# Swapping residues in a nanobody against ParE toxin

The target is the ParE toxin of the parDE type II toxin-antitoxin system from Rubritalea.

Target sequence: MADYKLSLLAEEDLISIYAYTYETWGIEQLDTYKGYLTKALEEITADPFGIGSKSRDDLAEGCRTYRVQHHYYVYRVKNSTVETARVLHEYMDFHLQTKESYFPI

Starting nanobody, numbered sequentially along the chain: QVQLQESGGGLVQAGGSLRLSCAASGSISSLFSLGWYRQAPGKQRELVAVILGTRILYADSVKGRFTISRDNAKNTVYLQMDSLRPEDTAVYYCNAARTILSTNEYWGQGTQVTVSS

All structures and outcomes here are computed rather than measured, with each swap's effect inferred from a prediction of the complex.

## 1. I100V

The binder's Ile100, in CDR3, packs against the target's Glu11, Leu14, Ile15 and Tyr18 and makes a backbone hydrogen bond to Tyr18. True or false: I100V weakens predicted binding.

Result: False; it barely shifts, and the starting design remains the parent. Valine, one carbon shorter, gives up Glu11 and Ile15 but keeps Leu14, Tyr18 and the hydrogen bond, which may be the contacts that matter most.

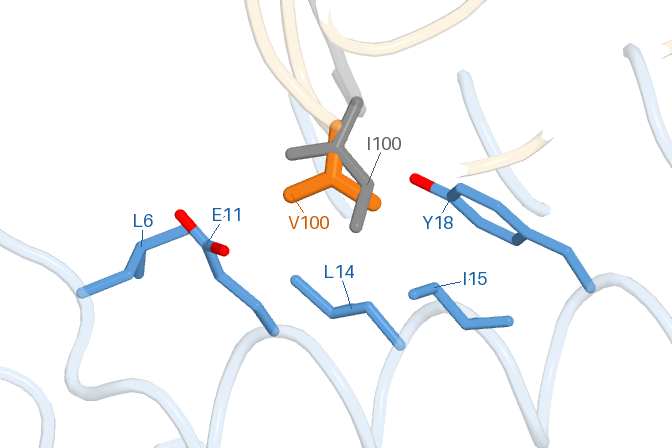
I100V near the target's Leu6, Glu11, Leu14, Ile15 and Tyr18, with the old side chain gray, the new one orange and target residues blue. Only one of the repeated predictions is pictured each time, with dashes for its possible hydrogen bonds; the text follows the consensus of the predictions, so the two can differ.

## 2. T103Q

The binder's Thr103, also in CDR3, has no consistent contact with the target. Is the predicted effect of T103Q on affinity positive, negative, or null?

Result: Null, and the parent stays. The longer glutamine finds no lasting partner either, so one polar residue outside the interface seems simply to replace another.

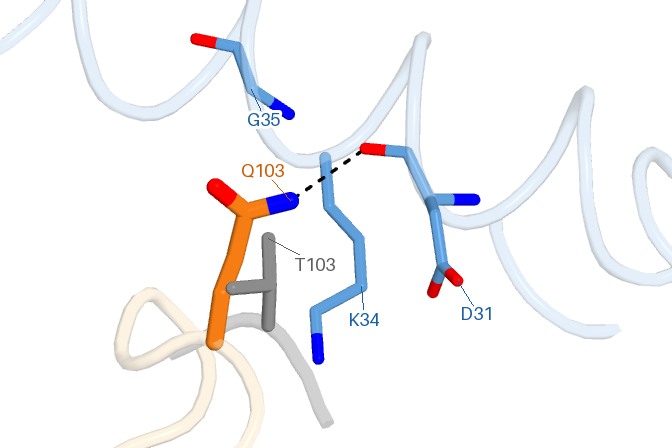
T103Q with the target's Asp31, Lys34 and Gly35.

## 3. R55G

In CDR2, the binder's Arg55 rests on the target's Ile15 and hydrogen-bonds to Ser16. If R55G were made, would predicted binding suffer?

Result: Yes, it would, so arginine is kept. Glycine has no side chain, and both contacts disappear. Their loss probably explains the decline, though glycine may also loosen the loop.

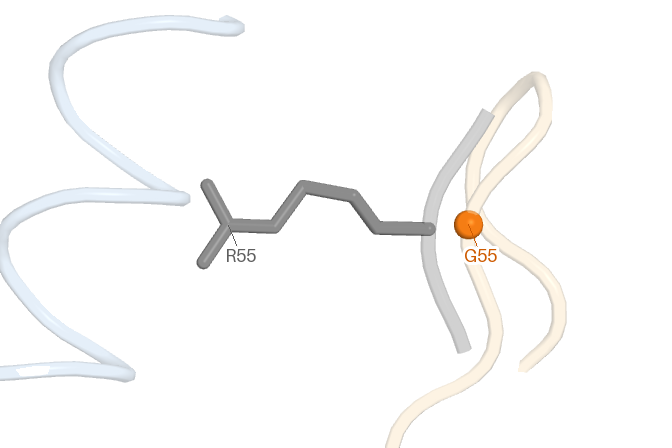
R55G, with the old binder laid onto the new pose and no target residue near enough to draw.

## 4. T103L

The binder's Thr103 still lacks a regular partner on the target. True or false: T103L lowers the modelled affinity.

Result: False; it hardly moves, and the parent is unchanged. Leucine does reach the target's Tyr18, but this added hydrophobic contact appears to be worth little.

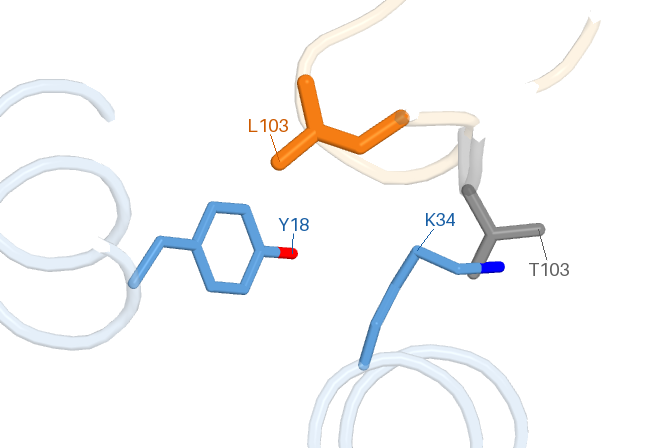
T103L with the target's Tyr18 and Lys34, the old binder laid onto the new pose.

## 5. L57A

The binder's Leu57, in CDR2, lies against Ala19 on a target helix. Is L57A expected to have a positive, negative, or null effect on affinity?

Result: Positive, and this candidate becomes the parent. The nanobody shifts on the target, bringing Ala57 against Tyr22 and Ile27. The binder's framework residues Tyr37 and Leu47 now meet the target's Asp31, with Tyr37 also hydrogen-bonding to it. The gain plausibly comes from this new seating more than from alanine's own small surface.

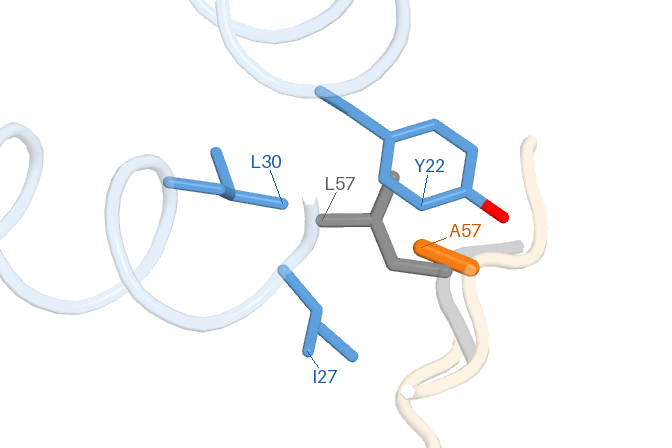
L57A with the target's Tyr22, Ile27 and Leu30, the old binder laid onto the new pose.

## 6. T103D

In the shifted pose, the binder's Thr103 touches and hydrogen-bonds to Tyr4 on a target strand. Would T103D hurt predicted binding?

Result: Yes, badly, and threonine stays. Aspartate loses Tyr4 and lies near the target's Asp31, while the binder's Ser102 loses its hydrogen bond to the target's Lys34. Repulsion between the two negative charges probably compounds the lost contacts. The harmless glutamine and leucine swaps were uncharged, and were made before this position had a partner.

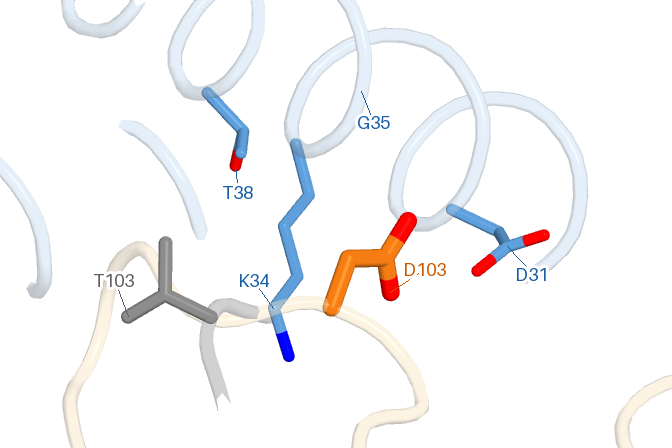
T103D with the target's Asp31, Lys34, Gly35 and Thr38, the old binder laid onto the new pose.

## 7. L52N

The binder's Leu52, in CDR2, sits against the target's Leu30. True or false: L52N makes the nanobody a weaker binder in the prediction.

Result: True, much weaker, and the swap is dropped. The candidate has no reliable placement on the target, so its contacts cannot be read. Asparagine is close to leucine in size but polar, which suggests that the target's Leu30 needs a hydrophobic partner.

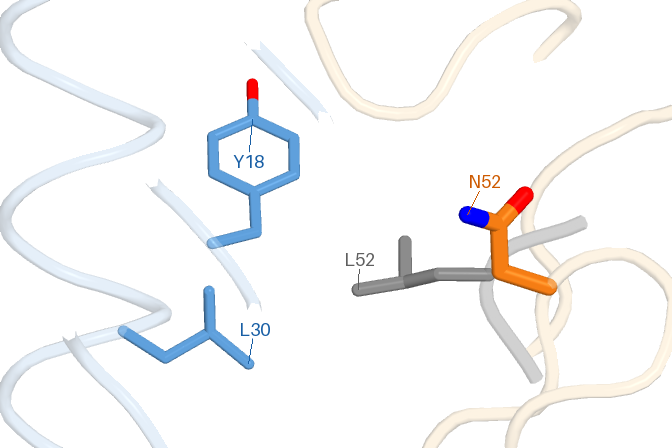
L52N with the target's Tyr18 and Leu30, the candidate laid onto the parent's pose.

## 8. S102F

The binder's Ser102, in CDR3, hydrogen-bonds to the target's Lys34. Is the computed effect of S102F on affinity positive, negative, or null?

Result: Positive, so Phe102 joins Ala57 in the parent. The ring packs against the target's Tyr18 and Lys34. The binder's Arg55 also gains contact with the target's Ala19, and Ile100 with Glu11. Lysine has a long hydrocarbon stem, and covering it along with a nearby aromatic ring may be worth more than serine's hydrogen bond.

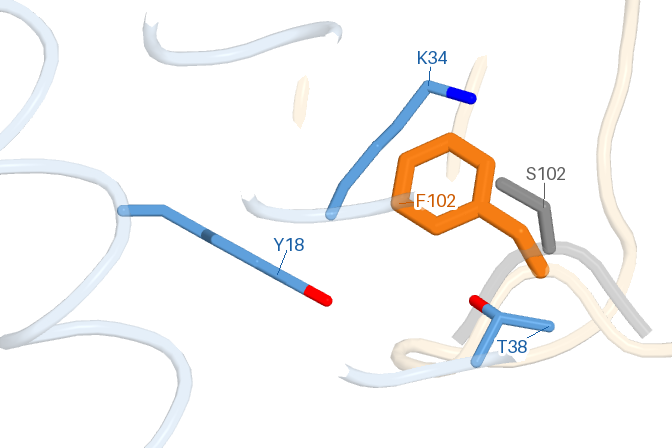
S102F with the target's Tyr18, Lys34 and Thr38.

## 9. I100A

The binder's Ile100 now contacts the target's Glu11, Leu14 and Ile15 and retains its backbone bond to Tyr18. If I100A were made, would modelled binding suffer?

Result: No, it would hold steady, and the parent stays. Alanine keeps only Leu14 and the backbone bond, and the binder's Leu101 loses a backbone hydrogen bond to the target's Thr38. New contacts may compensate: the binder's Phe32, Tyr37 and Leu101 reach the target's Ile15, Lys34 and Tyr73, respectively.

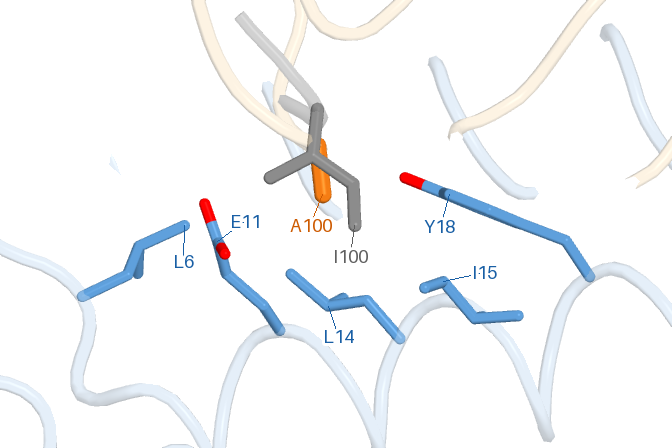
I100A with the target's Leu6, Glu11, Leu14, Ile15 and Tyr18.

## 10. F32I

The binder's Phe32, in CDR1, only grazes the target's Tyr18. True or false: F32I reduces the expected affinity.

Result: True, and by a lot, so phenylalanine is retained. No dependable pose emerges for the candidate. So light a contact does not explain so large a loss; the ring may help support the binder's own loops in a way that branched isoleucine cannot.

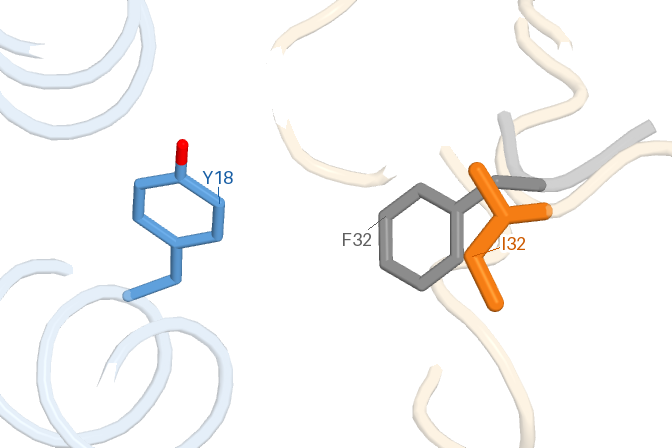
F32I with the target's Tyr18.

## 11. I100L

The binder's Ile100 lies along a target helix, touching Glu11, Leu14 and Ile15, with a backbone bond to Tyr18. Does I100L have a positive, negative, or null effect on predicted affinity?

Result: Negative, and the swap is not kept. Leucine preserves Glu11, Ile15 and the backbone bond but loses Leu14. It has isoleucine's volume but branches farther from the backbone, so shape is the likely issue. Valine and alanine both held on to the target's Leu14, and both were tolerated.

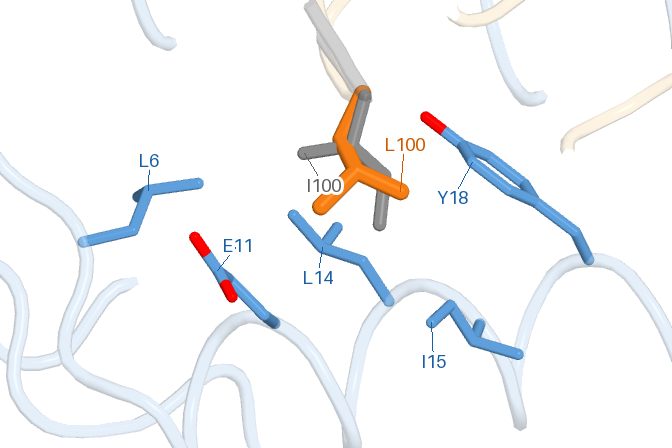
I100L with the target's Leu6, Glu11, Leu14, Ile15 and Tyr18.

## 12. T99L

The binder's Thr99, in CDR3, forms a hydrogen bond with the target's Tyr4. Would T99L be expected to harm binding?

Result: Yes, severely, and the parent stands. The prediction settles on no trustworthy arrangement of the two proteins. Leucine is bulkier and lacks threonine's hydroxyl, so it may remove the link to Tyr4, distort the loop, or both.

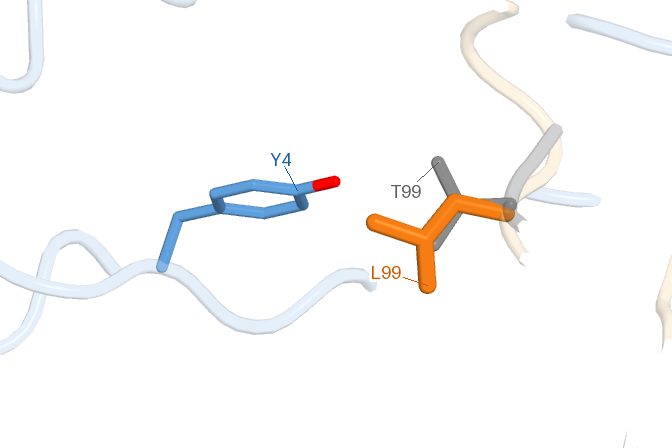
T99L with the target's Tyr4.

## 13. F32Q

The binder's Phe32 still just brushes the target's Tyr18. True or false: F32Q weakens computed binding.

Result: True; it becomes far weaker, and Phe32 stays. Glutamine makes no persistent contact. Although the binder's Tyr37 gains a hydrogen bond to the target's Lys34, Ile100 comes away from the target's Glu11 and Phe102 from Tyr18. These losses in CDR3 fit the idea that the ring at position 32 helps hold that loop in place.

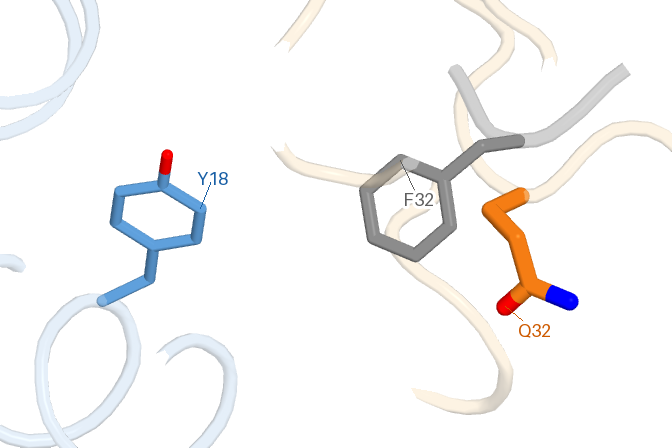
F32Q with the target's Tyr18.

## 14. A57Y

The binder's Ala57 touches the target's Tyr22 and Ile27. Is the modelled effect of A57Y on affinity positive, negative, or null?

Result: Positive, giving a new parent with Tyr57 and Phe102. Tyrosine packs against the target's Tyr22 and Leu30, while the binder's Arg55 loses its contact with Ala19. The broad ring probably covers this hydrophobic patch better than a methyl group can. The earlier gain from alanine therefore did not mean that this position has to be small.

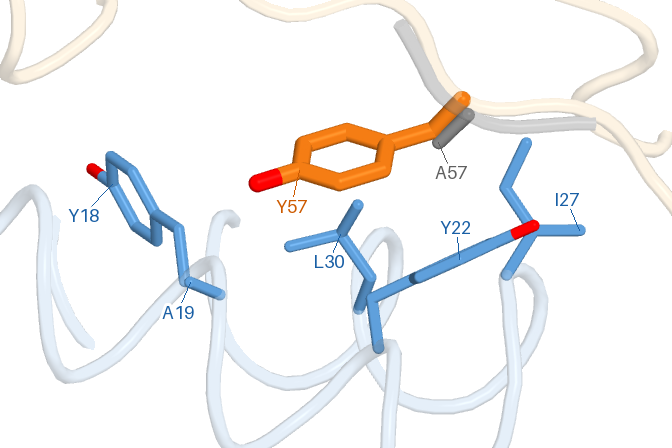
A57Y with the target's Tyr18, Ala19, Tyr22, Ile27 and Leu30.

## 15. Y58L

The binder's Tyr58, in CDR2, makes a backbone hydrogen bond to the target's Tyr22. If Y58L were made, would predicted binding suffer?

Result: No, it would stay about level, and the parent keeps tyrosine. Leucine makes the same bond, and the binder's Arg55 picks up the target's Ile15. A contact made through the backbone presumably depends little on the side chain.

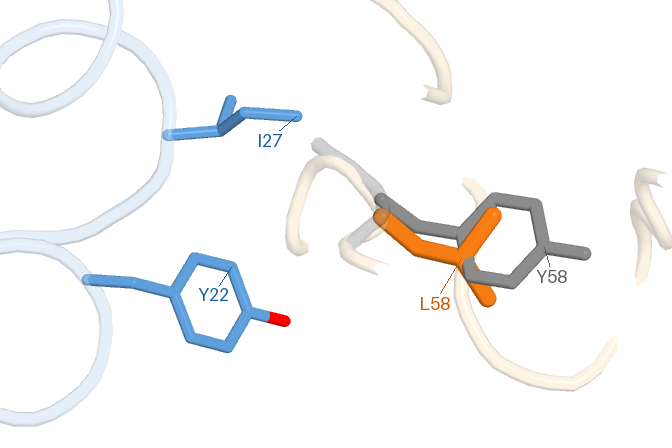
Y58L with the target's Tyr22 and Ile27.

## 16. Y57R

The binder's Tyr57 nestles against the target's Tyr22 and Leu30. True or false: Y57R lowers the predicted affinity.

Result: True, sharply, so Tyr57 remains. Arginine makes only glancing contact with the target's Ala19 and Tyr22. Both alanine and tyrosine packed against this largely nonpolar patch, and a flexible, charged side chain seems a poor match for it.

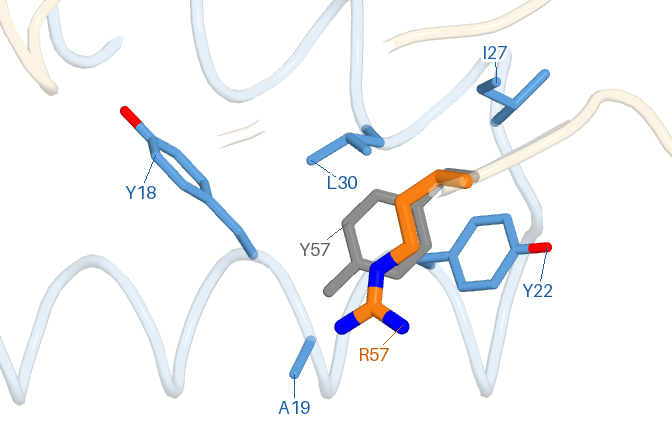
Y57R with the target's Tyr18, Ala19, Tyr22, Ile27 and Leu30.

## 17. I100V

With Tyr57 and Phe102 in place, the binder's Ile100 contacts the target's Glu11, Leu14, Ile15 and Tyr18, including the backbone bond to Tyr18. In this parent, is I100V predicted to have a positive, negative, or null effect on affinity?

Result: Positive, and Val100 is carried forward. Valine gives up only Ile15, which the binder's Phe32 takes over. The backbone hydrogen bond to the target's Thr38 passes from the binder's Leu101 to Phe102, and Thr103 reaches the target's Glu42. The shorter side chain may let the loops settle more snugly. The same swap was neutral in the starting design, so its value appears to depend on the pose and surrounding residues.

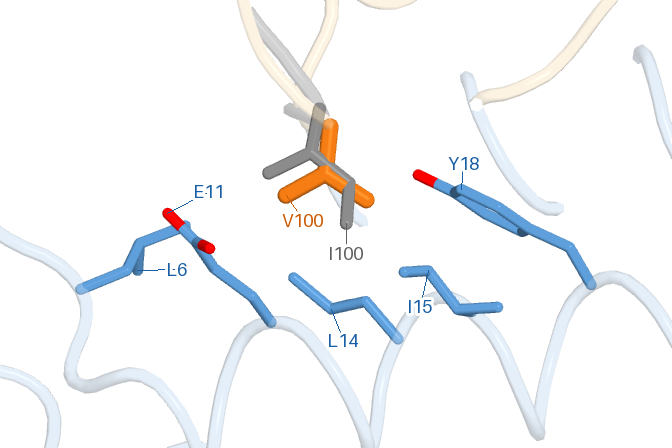
I100V with the target's Leu6, Glu11, Leu14, Ile15 and Tyr18.

## 18. F32V

The binder's Phe32 now rests on the target's Ile15. Would modelled binding suffer from F32V?

Result: Yes, greatly, and the swap is discarded. Valine has no stable contact with the target. The binder's Leu52 loses the target's Leu30, Val100 trades its packing on Tyr18 for Ile15, and the bond to Thr38 reverts from Phe102 to Leu101. The binder's Glu46 also ends up near the target's like-charged Glu28. Such widespread change again suggests that Phe32 organizes the binding surface.

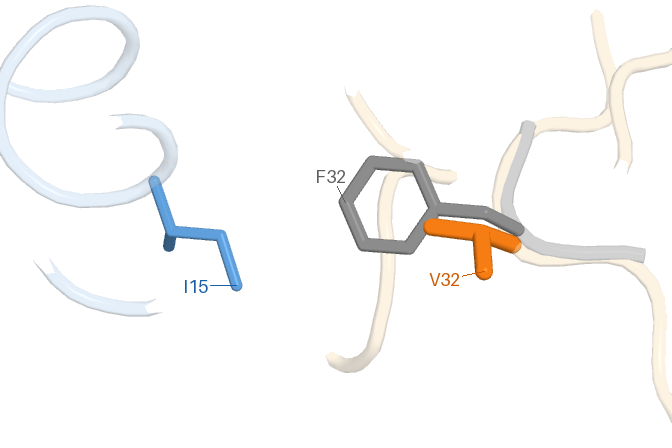
F32V with the target's Ile15.

## What this target wants from a binder

The best design is candidate 17, which differs from the start by L57Y/I100V/S102F. It is predicted to bind far better than the starting nanobody, with a confidently modelled interface.

Its sequence: QVQLQESGGGLVQAGGSLRLSCAASGSISSLFSLGWYRQAPGKQRELVAVILGTRIYYADSVKGRFTISRDNAKNTVYLQMDSLRPEDTAVYYCNAARTVLFTNEYWGQGTQVTVSS

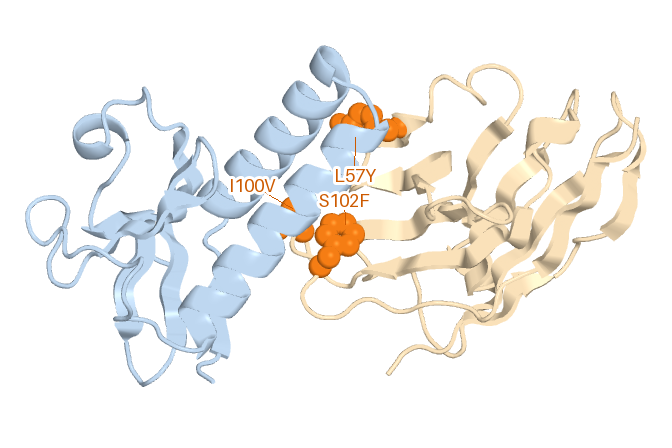
The whole final complex, with the target pale blue, the binder pale orange and the side chains that differ from the start as orange spheres.

The predictions favor hydrophobic and aromatic side chains against the target's helices. In CDR2, that means leucine at position 52 against the target's Tyr18 and Leu30, and tyrosine at 57 against Tyr22 and Leu30. In CDR3, it means a compact hydrophobic residue at 100 that keeps hold of the target's Leu14, preferably valine, and phenylalanine at 102 against Lys34. Between them, the binder's Leu101, never swapped, contacts the target's Leu6, Leu14, Leu37 and Leu41. In CDR1, phenylalanine at 32 is favored over every replacement tried, despite its modest direct contact.

Polar contacts complete the modelled interface. The binder's Thr99 and Thr103 hydrogen-bond to the target's Tyr4, and positions 58, 100 and 102 make backbone bonds to Tyr22, Tyr18 and Thr38. Among binder residues left untested, Tyr37 bonds to the target's Asp31 and Lys34, Lys63 bonds to Tyr22, Glu105 forms a salt bridge with Lys34, and Leu47 rests on Ile27 and Asp31.

The predictions argue against asparagine at binder position 52, arginine at 57, leucine at 99 or 100, a negative charge at 103 near the target's Asp31, and removal of the ring at 32. Glycine at 55 is also disfavored, though it was tried only in the starting design, before the pose shifted.